# Fitting a nanobody to eIF2B subunit alpha

The surface this binder covers is built from two helical stretches, a loop and part of a strand, and it mixes nonpolar side chains with lysines and glutamates. It belongs to the alpha subunit of translation initiation factor eIF2B from Caenorhabditis elegans.

Target sequence: MVQESIISSFRGKLENDPSKSTSLATVETLLEVLDRSRATTVAEFQNELNQVVAALEKTDYSSTSIRSAADLFTRFTSLAPAALLDQEDFSQVLDLYRQRARSFIKNVRGSRAKISKCARLFFTHHMNILTHSYSKVVLETILDAHKSGYHLHVWVTESQPDASGKLVFEELKKNGVPTTLVLDSCVGYVMERIQAVLVGAEGVMETGGIINKIGTVNVCIIAKSRHVPVYVCAETIKFVREFPLNQADIPQEFKYRTSVIERNNLELEHPDVDYTAPEFLTLIITDVGAMKPEAVGEELIKMYI

Starting nanobody (VHH, 126 residues): QVQLQESGGGLVQAGGSLRLSCTTSGRTFSSYAFSWFRQAPGEEREFVGAISWSGGSIDYADSVKGRFTISRDNAKNTFYLQMNSLKTEDTAVYYCAADTRYYSGEFLDSTEYDYWGQGTQVTVSS

Computed backbone of the complex, before any changes:
């Protein structure tokens, strides 16, 4: 009943706004829970959140993204001095949590603009950029540079099987950005014309590697071999405490939709994502600045303390 | 944690040149962006310039463009400020600063840096 209302609200956020990340929808949903909460202890409130998170993880959205966003939400909202936690009037503690949660969400909502501004530093005029998959932050970054007077030519892979690259192609053409749509298998064929690769991420791992749409690791290996820099645009809310070393280490919930896992129909080995090790990445451009992949671990420590 | 040490400051005549160095210890030098700031007596710290960890992106304050050059040598873990055509208004304590994050010029203010050196005095005589 209450969980069904929360799940419906969560789905509505994602269905009504295609640009909204699963991570942002998760923290917005948890703010609703916090706003309605009548918990009288930290333990009672934590149990409330844990039950909601478990329910969200049963949806057909990435449970790793949901869990990581929920962990960050909890840390940012629940950091209070021990003296305050012992007060008889727990409602003041909840109000502090609400204030912190709203501040956190405001910063998350502004992340794409901060990333776009930071990324301008790495553009030059008449630059050929290769991008793979649909990333709203990458799209916004390219459009921002275009409006700022950079004469870009954007090479967009089709990003099969979902063909999301066609959406990127159409949106860039609509905005007057010179754009060429290419087969995923043409990345090696075109790389010698490319000055930078610009991709998003589904998750940024503690090792500084990324999980992103299938085909990303191929793009990045080819770019590395041709000495083309690879820039990853990612909000810090997508940073996760995971240590994959290879493709087998990717959690199944990133690789496959929950409904696919439940049907056990994986015989074709069609994962949705792959893992790109940090050695193939040049910079991760985030809402808190651009950083080398090896700096991600330190930034995660600051976030989780 | 990174520790930063400036050197190369001193007294120089107007129109002269001076080269400042910032050396680092502890963590990997290539993981950080670096900036130079300066502070004249009684004034706030002023951005001088910044360099990305790759060396591919360099930004300067308008007051020093064309006169100052920033560079880095990753093999020596050293970050440089070459100052040419020095003016008396360049007199200040010069600080190097490091951050795991690197921002565009709009984001490069003193509050966004986690690590600072102790500073080195540059005095430009008339």
């Amino acid at each position: 009943m209450v969980q069904e209302s929360i799940i419906s609200s969560f789905r509505g956020k994602l269905e009504n706004d295609p640009s909204k990340s699963t991570s942002l929808a998760t923290v917005e949903t948890l703010l609703e829970v916090l706003d309605r909460s009548r918990a009288t202890t930290v333990a009672e409130f934590q149990n409330e959140l844990n039950q909601v998170v478990a329910a969200l993880e049963k949806t057909d959205y990435s449970s790793t993204s949901i869990r990581s966003a929920a962990d960050l939400f909890t840390r940012f909202t629940s950091l209070a001095p021990a003296a305050l936690l012992d007060q008889e009037d727990f409602s003041q503690v909840l109000d502090l949590y609400r204030q912190r949660a709203r501040s956190f969400i405001k910063n998350v909502r502004g992340s794409r603009a901060k990333i776009s501004k930071c990324a301008r530093l790495f553009f030059t005029h008449h630059m050929n950029i290769l991008t793979h998959s649909y990333s709203k932050v990458v799209l916004e970054t390219i459009l921002d540079a275009h409006k700022s007077g950079y004469h870009l030519h954007v090479w967009v892979t089709e990003s099969q099987p979902d063909a999301s690259g066609k959406l990127v192609f159409e949106e860039l053409k609509k905005n007057g950005v010179p754009t060429t749509l290419v087969l995923d298998s043409c990345v090696g064929y075109v790389m010698e014309r490319i000055q930078a690769v610009l991709v998003g991420a589904e998750g940024v791992m503690e090792t500084g590697g990324i999980i992103n749409k299938i085909g990303t690791v191929n793009v990045c290996i080819i770019a590395k071999s041709r000495h083309v820099p690879v820039y990853v645009c990612a909000e810090t809310i997508k940073f996760v405490r995971e240590f994959p070393l290879n493709q087998a280490d990717i959690p199944q919930e990133f690789k496959y939709r929950t409904s696919v896992i439940e049907r056990n129909n994986l015989e074709l080995e069609h994962p949705d994502v792959d893992y790109t090790a940090p050695e193939f990445l040049t910079l991760i451009i985030t809402d808190v600045g651009a950083m080398k992949p090896e700096a991600v671990g330190e930034e995660l420590i600051k976030m989780y303390i | 944690q990174v520790q930063l040490q400036e050197s190369g400051g001193g007294l120089v005549q107007a129109g002269g040149s001076l080269r400042l160095s910032c050396t680092t210890s502890g963590r990997t030098f290539s993981s950080y962006a670096f900036s130079w700031f300066r502070q004249a007596p009684g004034e706030e710290r002023e951005f001088v310039g910044a360099i990305s960890w790759s060396g591919g992106s360099i930004d300067y304050a308008d007051s020093v463009k064309g006169r100052f050059t920033i560079s880095r040598d990753n093999a020596k873990n050293t970050f440089y400020l070459q100052m040419n055509s020095l003016k008396t208004e360049d007199t200040a304590v010069y600080y190097c600063a490091a951050d795991t994050r690197y921002y565009s010029g709009e984001f490069l203010d003193s509050t966004e840096y986690d690590y600072w050196g102790q500073g080195t005095q540059v005095t430009v005589s008339s």

Every structure and outcome here reflects a computed picture of the interface, with nothing measured in a laboratory. Residues are numbered sequentially along each chain, without an antibody numbering scheme. Each candidate adds mutations to the incumbent, the best binder so far, and is judged against it.

## CDR2 and the neighbouring loops

Could you tell me whether Ile58→Thr/Phe107→Trp improves this binder's affinity?

Prediction: No, modelled affinity stays equally poor. The mutations put a smaller, polar side chain in CDR2 and a larger ring in CDR3. Neither this candidate nor the starting design can be placed reliably on the target, so there are no contacts to compare.

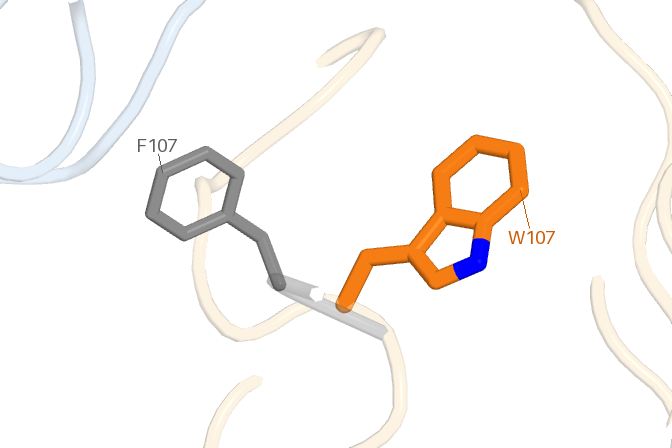
Phe107→Trp is shown with the old binder overlaid on the new pose, the old side chain gray and the new one orange; target residues, blue in these close-ups, are too distant to appear. Throughout, dashed lines are the polar contacts of just the one model drawn; the text follows the consensus of the predictions, so the two can differ.

If Phe34→Met/Ile58→Thr/Asp59→Tyr went into the binder, would the complex be more or less stable?

Prediction: About equally unstable. A flexible side chain replaces a CDR1 ring, while CDR2 takes a threonine and trades an acid for an aromatic. No dependable binding mode emerges.

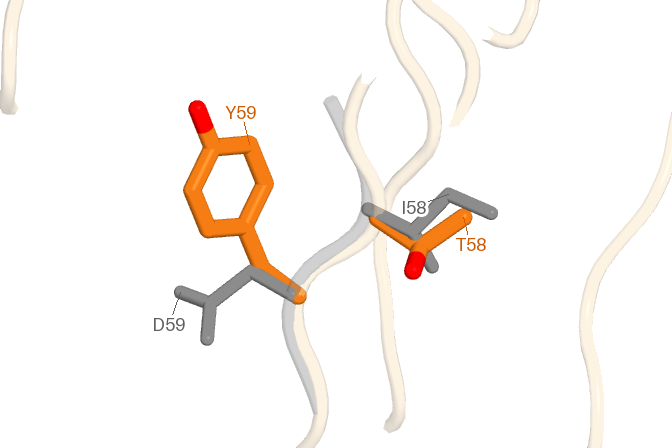
Asp59→Tyr and Ile58→Thr appear in an overlay of the two binders, with no target residue in range.

In which direction does Ile58→Thr/Ser104→Thr push binding?

Prediction: Nowhere; computed binding stays poor. Alongside the CDR2 change, position 104 in CDR3 keeps its hydroxyl and gains a methyl group. The binder's placement remains uncertain.

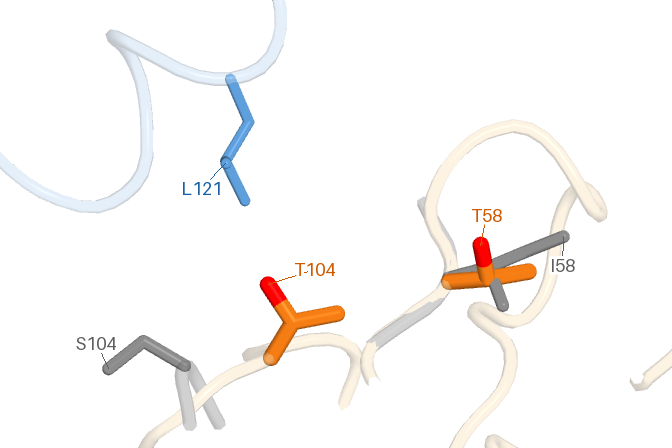
Ser104→Thr and Ile58→Thr are overlaid on the new pose, with target Leu121.

Should I expect Ser57→Tyr/Ile58→Thr to boost binding?

Prediction: No, expect no change. Tyrosine offers CDR2 more surface for packing, but no trustworthy interface forms. The starting design remains the incumbent.

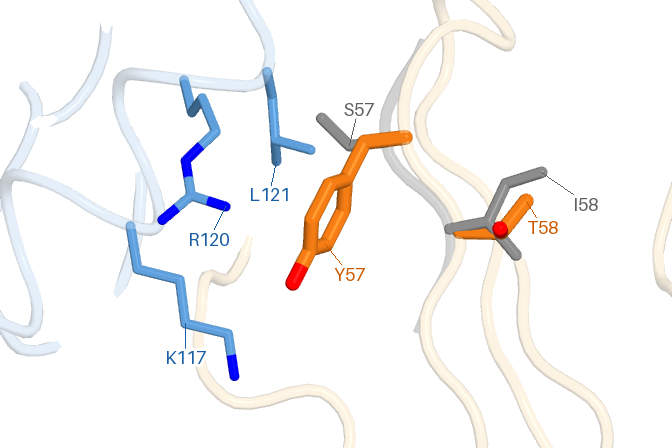
An overlay shows Ser57→Tyr and Ile58→Thr with target Lys117, Arg120 and Leu121.

## Central CDR3 and the target helix around Leu121

Should Tyr102→Phe/Ser104→Pro be considered a gain-of-binding variant?

Prediction: Yes, it gains greatly in modelled binding. The previously unplaced binder now takes a defined position. Its Phe102 rests against target Leu121 and Phe122 and forms a backbone-to-backbone hydrogen bond with target Ala290, while its Pro104 also meets that leucine.

Both mutations remove a hydroxyl, which plausibly suits this nonpolar patch, and proline may also stiffen the loop. They arrive together, so neither earns the credit alone. Both pass into the new incumbent.

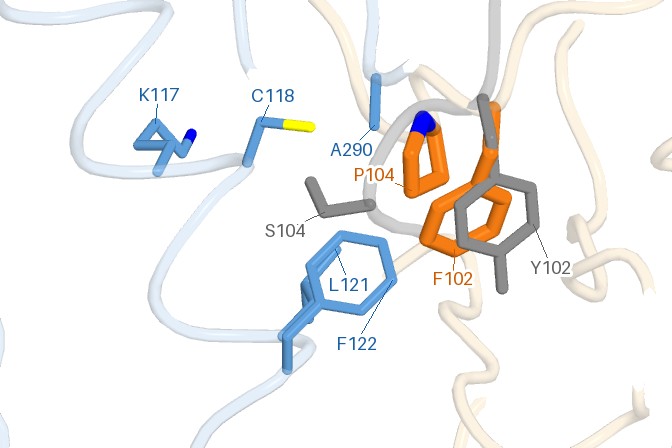
Tyr102→Phe and Ser104→Pro are shown with target Lys117, Cys118, Leu121, Phe122 and Ala290.

Is Ile58→Thr/Phe102→Tyr/Pro104→Val favourable or unfavourable for binding?

Prediction: Strongly unfavourable. In the incumbent, binder Ile58 grazes target Leu121, and binder Phe102 and Pro104 sit against it. The candidate has no reliable placement and is dropped. Burying a tyrosine hydroxyl may be costly, but the other mutations could contribute.

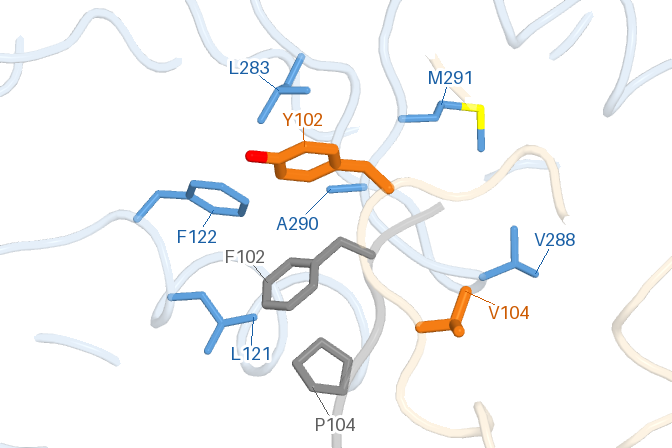
Phe102→Tyr and Pro104→Val appear with target Leu121, Phe122, Leu283, Val288, Ala290 and Met291.

Could you say whether Ile58→Thr/Phe102→Tyr/Pro104→Leu improves affinity?

Prediction: No, computed affinity drops sharply. With the longer leucine at binder position 104, the fit against target Leu121 and Phe122 again becomes uncertain. Both this candidate and the previous one restore Tyr102, remove Pro104 and add Thr58, so the causes remain entangled. The incumbent stays.

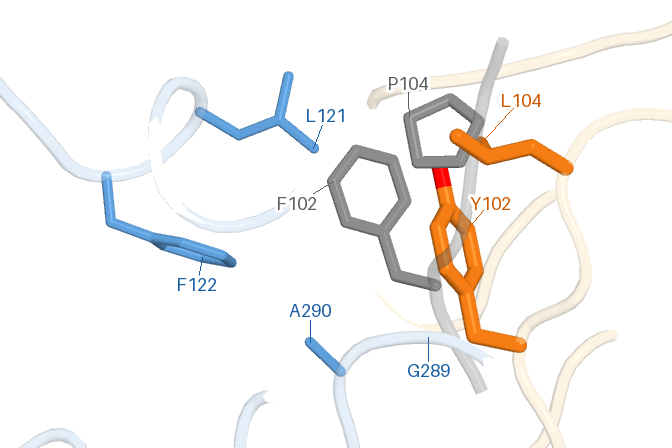
Phe102→Tyr and Pro104→Leu are drawn with target Leu121, Phe122, Gly289 and Ala290.

With Arg27→Phe/Ser31→Asp/Gly56→Asp/Ile58→Thr/Pro104→Ser in the binder, would the complex be more or less stable?

Prediction: Slightly more stable. Binder positions 27 in CDR1 and 56 in CDR2 make no lasting contact before or after. Binder Asp31 brushes target Lys292, where serine had no steady partner, suggesting a weak charge attraction. Binder Thr58 grazes target Leu121 as isoleucine did, and binder Ser104 keeps only a light touch where proline packed.

No single mutation explains the gain, but the pose evidently survives without proline. All five are carried forward.

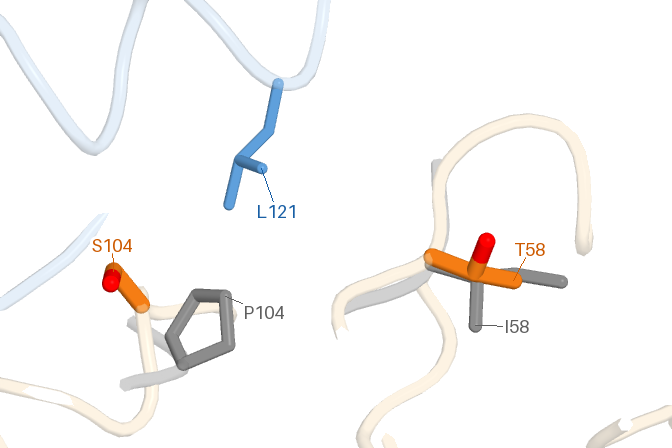
Pro104→Ser and Ile58→Thr are shown with target Leu121.

Which way does Ser104→Pro/Gly105→Glu push binding?

Prediction: Downward. Binder Pro104 replaces serine's light touch with packing against target Cys118 and Leu121, while binder Glu105, like the glycine, has no steady partner. Nearby, binder Glu106 loses its salt bridge to target Lys117, and binder Phe107 leaves that lysine for target Cys118, Asp287 and Val288. The loop may depend on glycine's flexibility, although that mutation is not tested alone. The incumbent is retained.

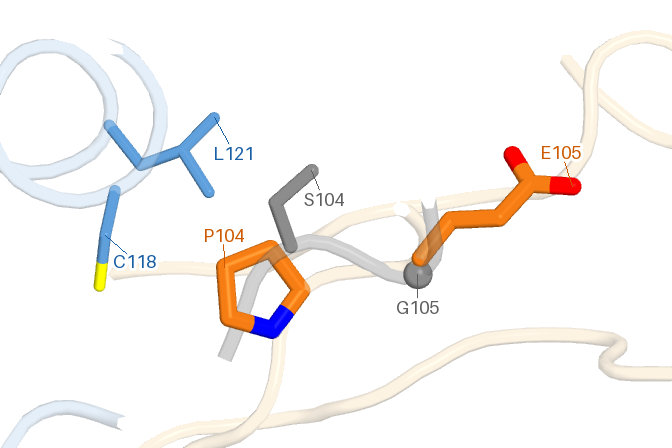
Ser104→Pro and Gly105→Glu appear with target Cys118 and Leu121.

Should I expect a boost from Phe34→Met/Ser104→Pro?

Prediction: No, expect about the same binding. Binder position 34 has no steady target contact with either side chain. Proline again sits against target Cys118 and Leu121, and binder Asp31 gains a salt bridge to target Lys292. The added contacts bring no clear benefit, and neither mutation is kept. The result does make Gly105→Glu the likelier cause of the previous decline.

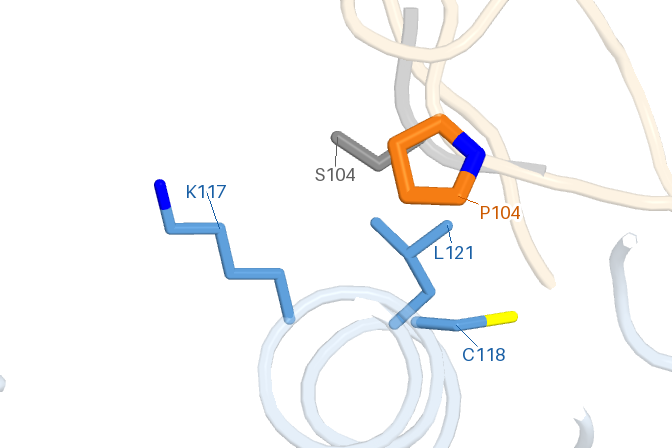
Ser104→Pro is drawn with target Lys117, Cys118 and Leu121.

## CDR3 and the target surface from Val288 to Lys302

Does Tyr103→Glu count as a gain-of-binding variant?

Prediction: No, it suffers a large loss of modelled binding. Binder Tyr103 lies against target Val288, and with glutamate there the binder can no longer be placed with confidence. A charged carboxylate is probably a poor substitute for a broad ring on this nonpolar spot. The incumbent keeps its tyrosine.

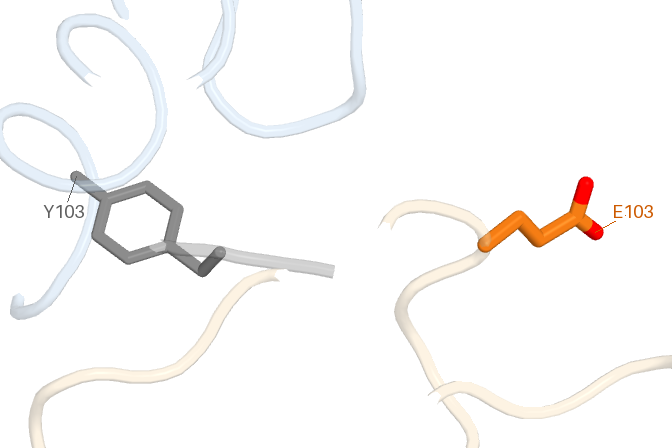
Tyr103→Glu appears in an overlay of the two binders, with no target residue near enough to draw.

Is Tyr113→Phe favourable or unfavourable for binding?

Prediction: Neither; it looks neutral. This CDR3 position has no steady target contact with or without its hydroxyl. Elsewhere, binder Tyr103 loses its packing against target Val288, while binder Phe107 moves from target Lys117 to target Asp287, Val288 and Gly289. These shifts may offset each other. The mutation is not adopted.

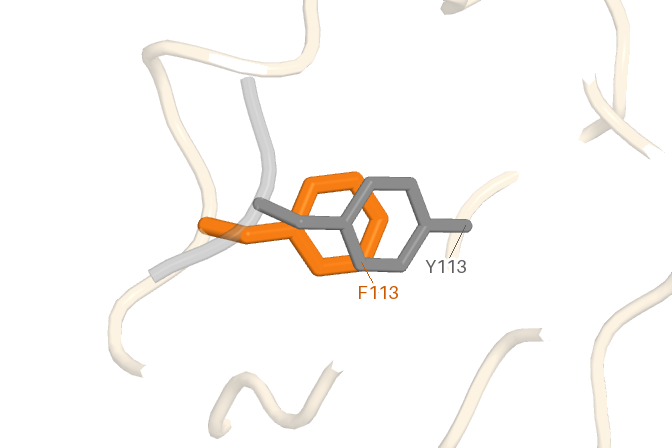
Tyr113→Phe is shown with no target residue in range.

Could you tell me whether Thr100→Arg/Ser104→Pro improves affinity?

Prediction: Yes, computed affinity improves slightly. Binder Thr100 only skims target Ala290, whereas arginine lies along target Ala295 and forms a salt bridge with target Glu298. Binder Pro104 again packs more closely than serine, against target Cys118 and Leu121. The charge pair is a plausible source of the gain, since proline brought none alongside Phe34→Met, but arginine is not tested alone. Both mutations enter the incumbent.

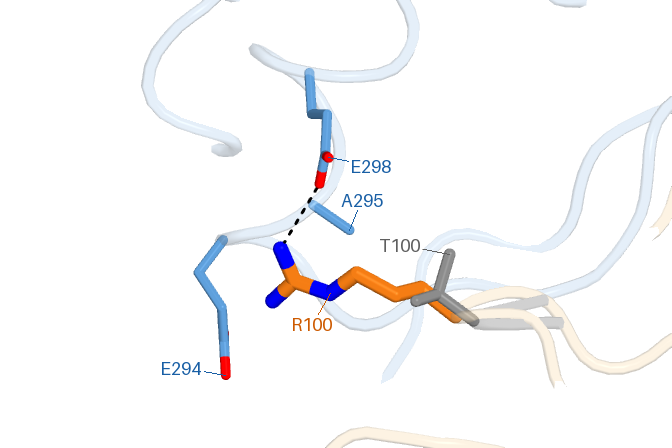
Thr100→Arg is shown with target Glu294, Ala295 and Glu298.

If Arg100→Ile/Pro104→Leu went into the binder, would the complex be more or less stable?

Prediction: Less stable. Isoleucine touches target Ala295 and Glu298 but cannot form the salt bridge. Leucine keeps proline's partners and adds target Lys117, while binder Asp59 loses its contact with target Leu121. The extra nonpolar surface seemingly fails to repay these losses, and the incumbent stands.

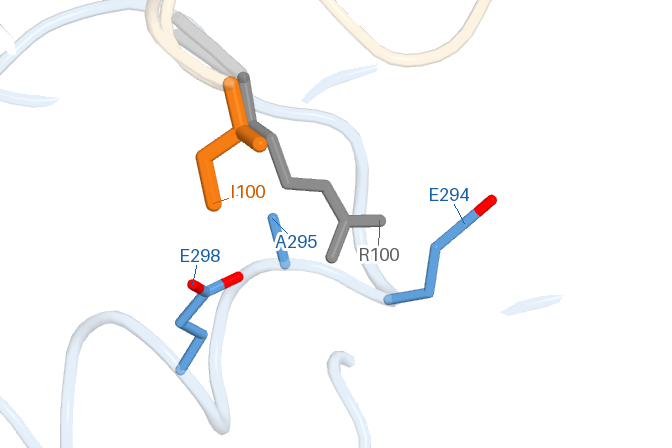
Arg100→Ile is drawn with target Glu294, Ala295 and Glu298.

## The margins of the interface

In which direction does Phe34→Met/Thr111→Tyr push binding?

Prediction: Nowhere; it stays roughly put. Neither the CDR1 position nor the CDR3 position engages the target consistently, before or after mutation, which fits a neutral result. The incumbent is unchanged.

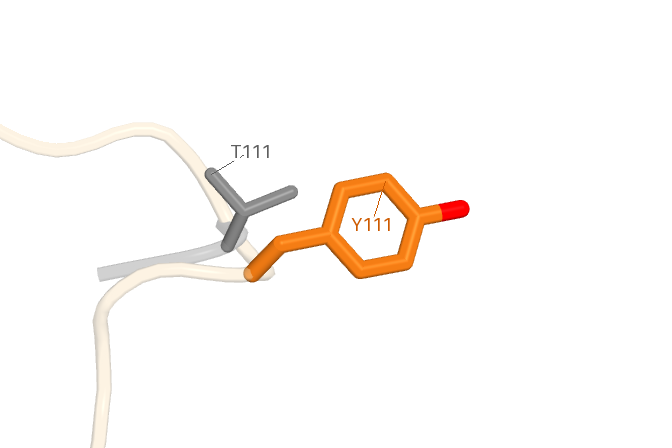
Thr111→Tyr appears with no target residue close enough to draw.

## What the target surface asks of a binder

The best design overall carries Arg27→Phe/Ser31→Asp/Gly56→Asp/Ile58→Thr/Thr100→Arg/Tyr102→Phe/Ser104→Pro. It is predicted to bind far better than the start, although confidence in its interface is moderate.

Final sequence: QVQLQESGGGLVQAGGSLRLSCTTSGFTFSDYAFSWFRQAPGEEREFVGAISWSGDSTDYADSVKGRFTISRDNAKNTFYLQMNSLKTEDTAVYYCAADRRFYPGEFLDSTEYDYWGQGTQVTVSS

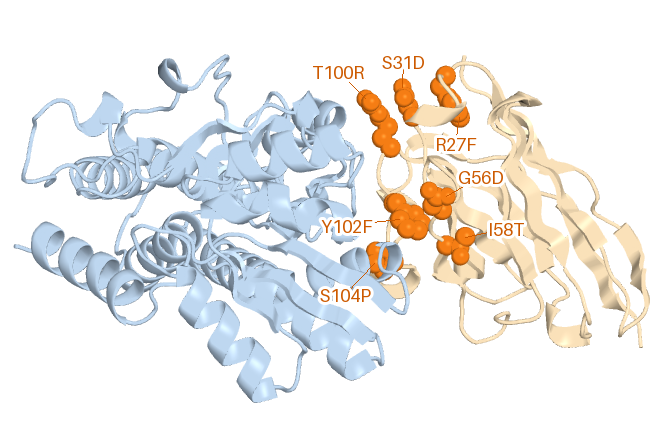
The whole complex shows the target in pale blue and the binder in pale orange, with side chains that differ from the start as orange spheres.

The predictions favour an interface centred on CDR3. Binder Phe102 covers target Leu121 and Phe122, with its backbone bonded to target Ala290. Every confidently placed design has this phenylalanine, though it is never tested alone. Binder Tyr103 supplies a second ring, against target Val288 and Gly289. At binder position 104, proline fits against target Cys118 and Leu121, but serine is tolerated. In CDR2, the unvaried Trp53 extends the packing across target Phe122, Leu283 and Ala290 to Lys292.

Around this core, the predictions favour complementary charges. Binder Arg100 and Arg101 pair with target Glu298 and Glu299, and binder Asp31, Glu106 and Asp114 pair with target Lys292, Lys117 and Lys302, respectively. Of these binder positions, only 31 and 100 are varied, and their charged residues arrive with other mutations for slight gains.

The predictions argue most directly against glutamate at binder position 103. On the weaker evidence of combined mutations, they also disfavour tyrosine at 102, glutamate in place of Gly105, and isoleucine at 100 together with leucine at 104. The changes tried at binder positions 34, 111 and 113, which lack steady target contacts, offer no expected benefit.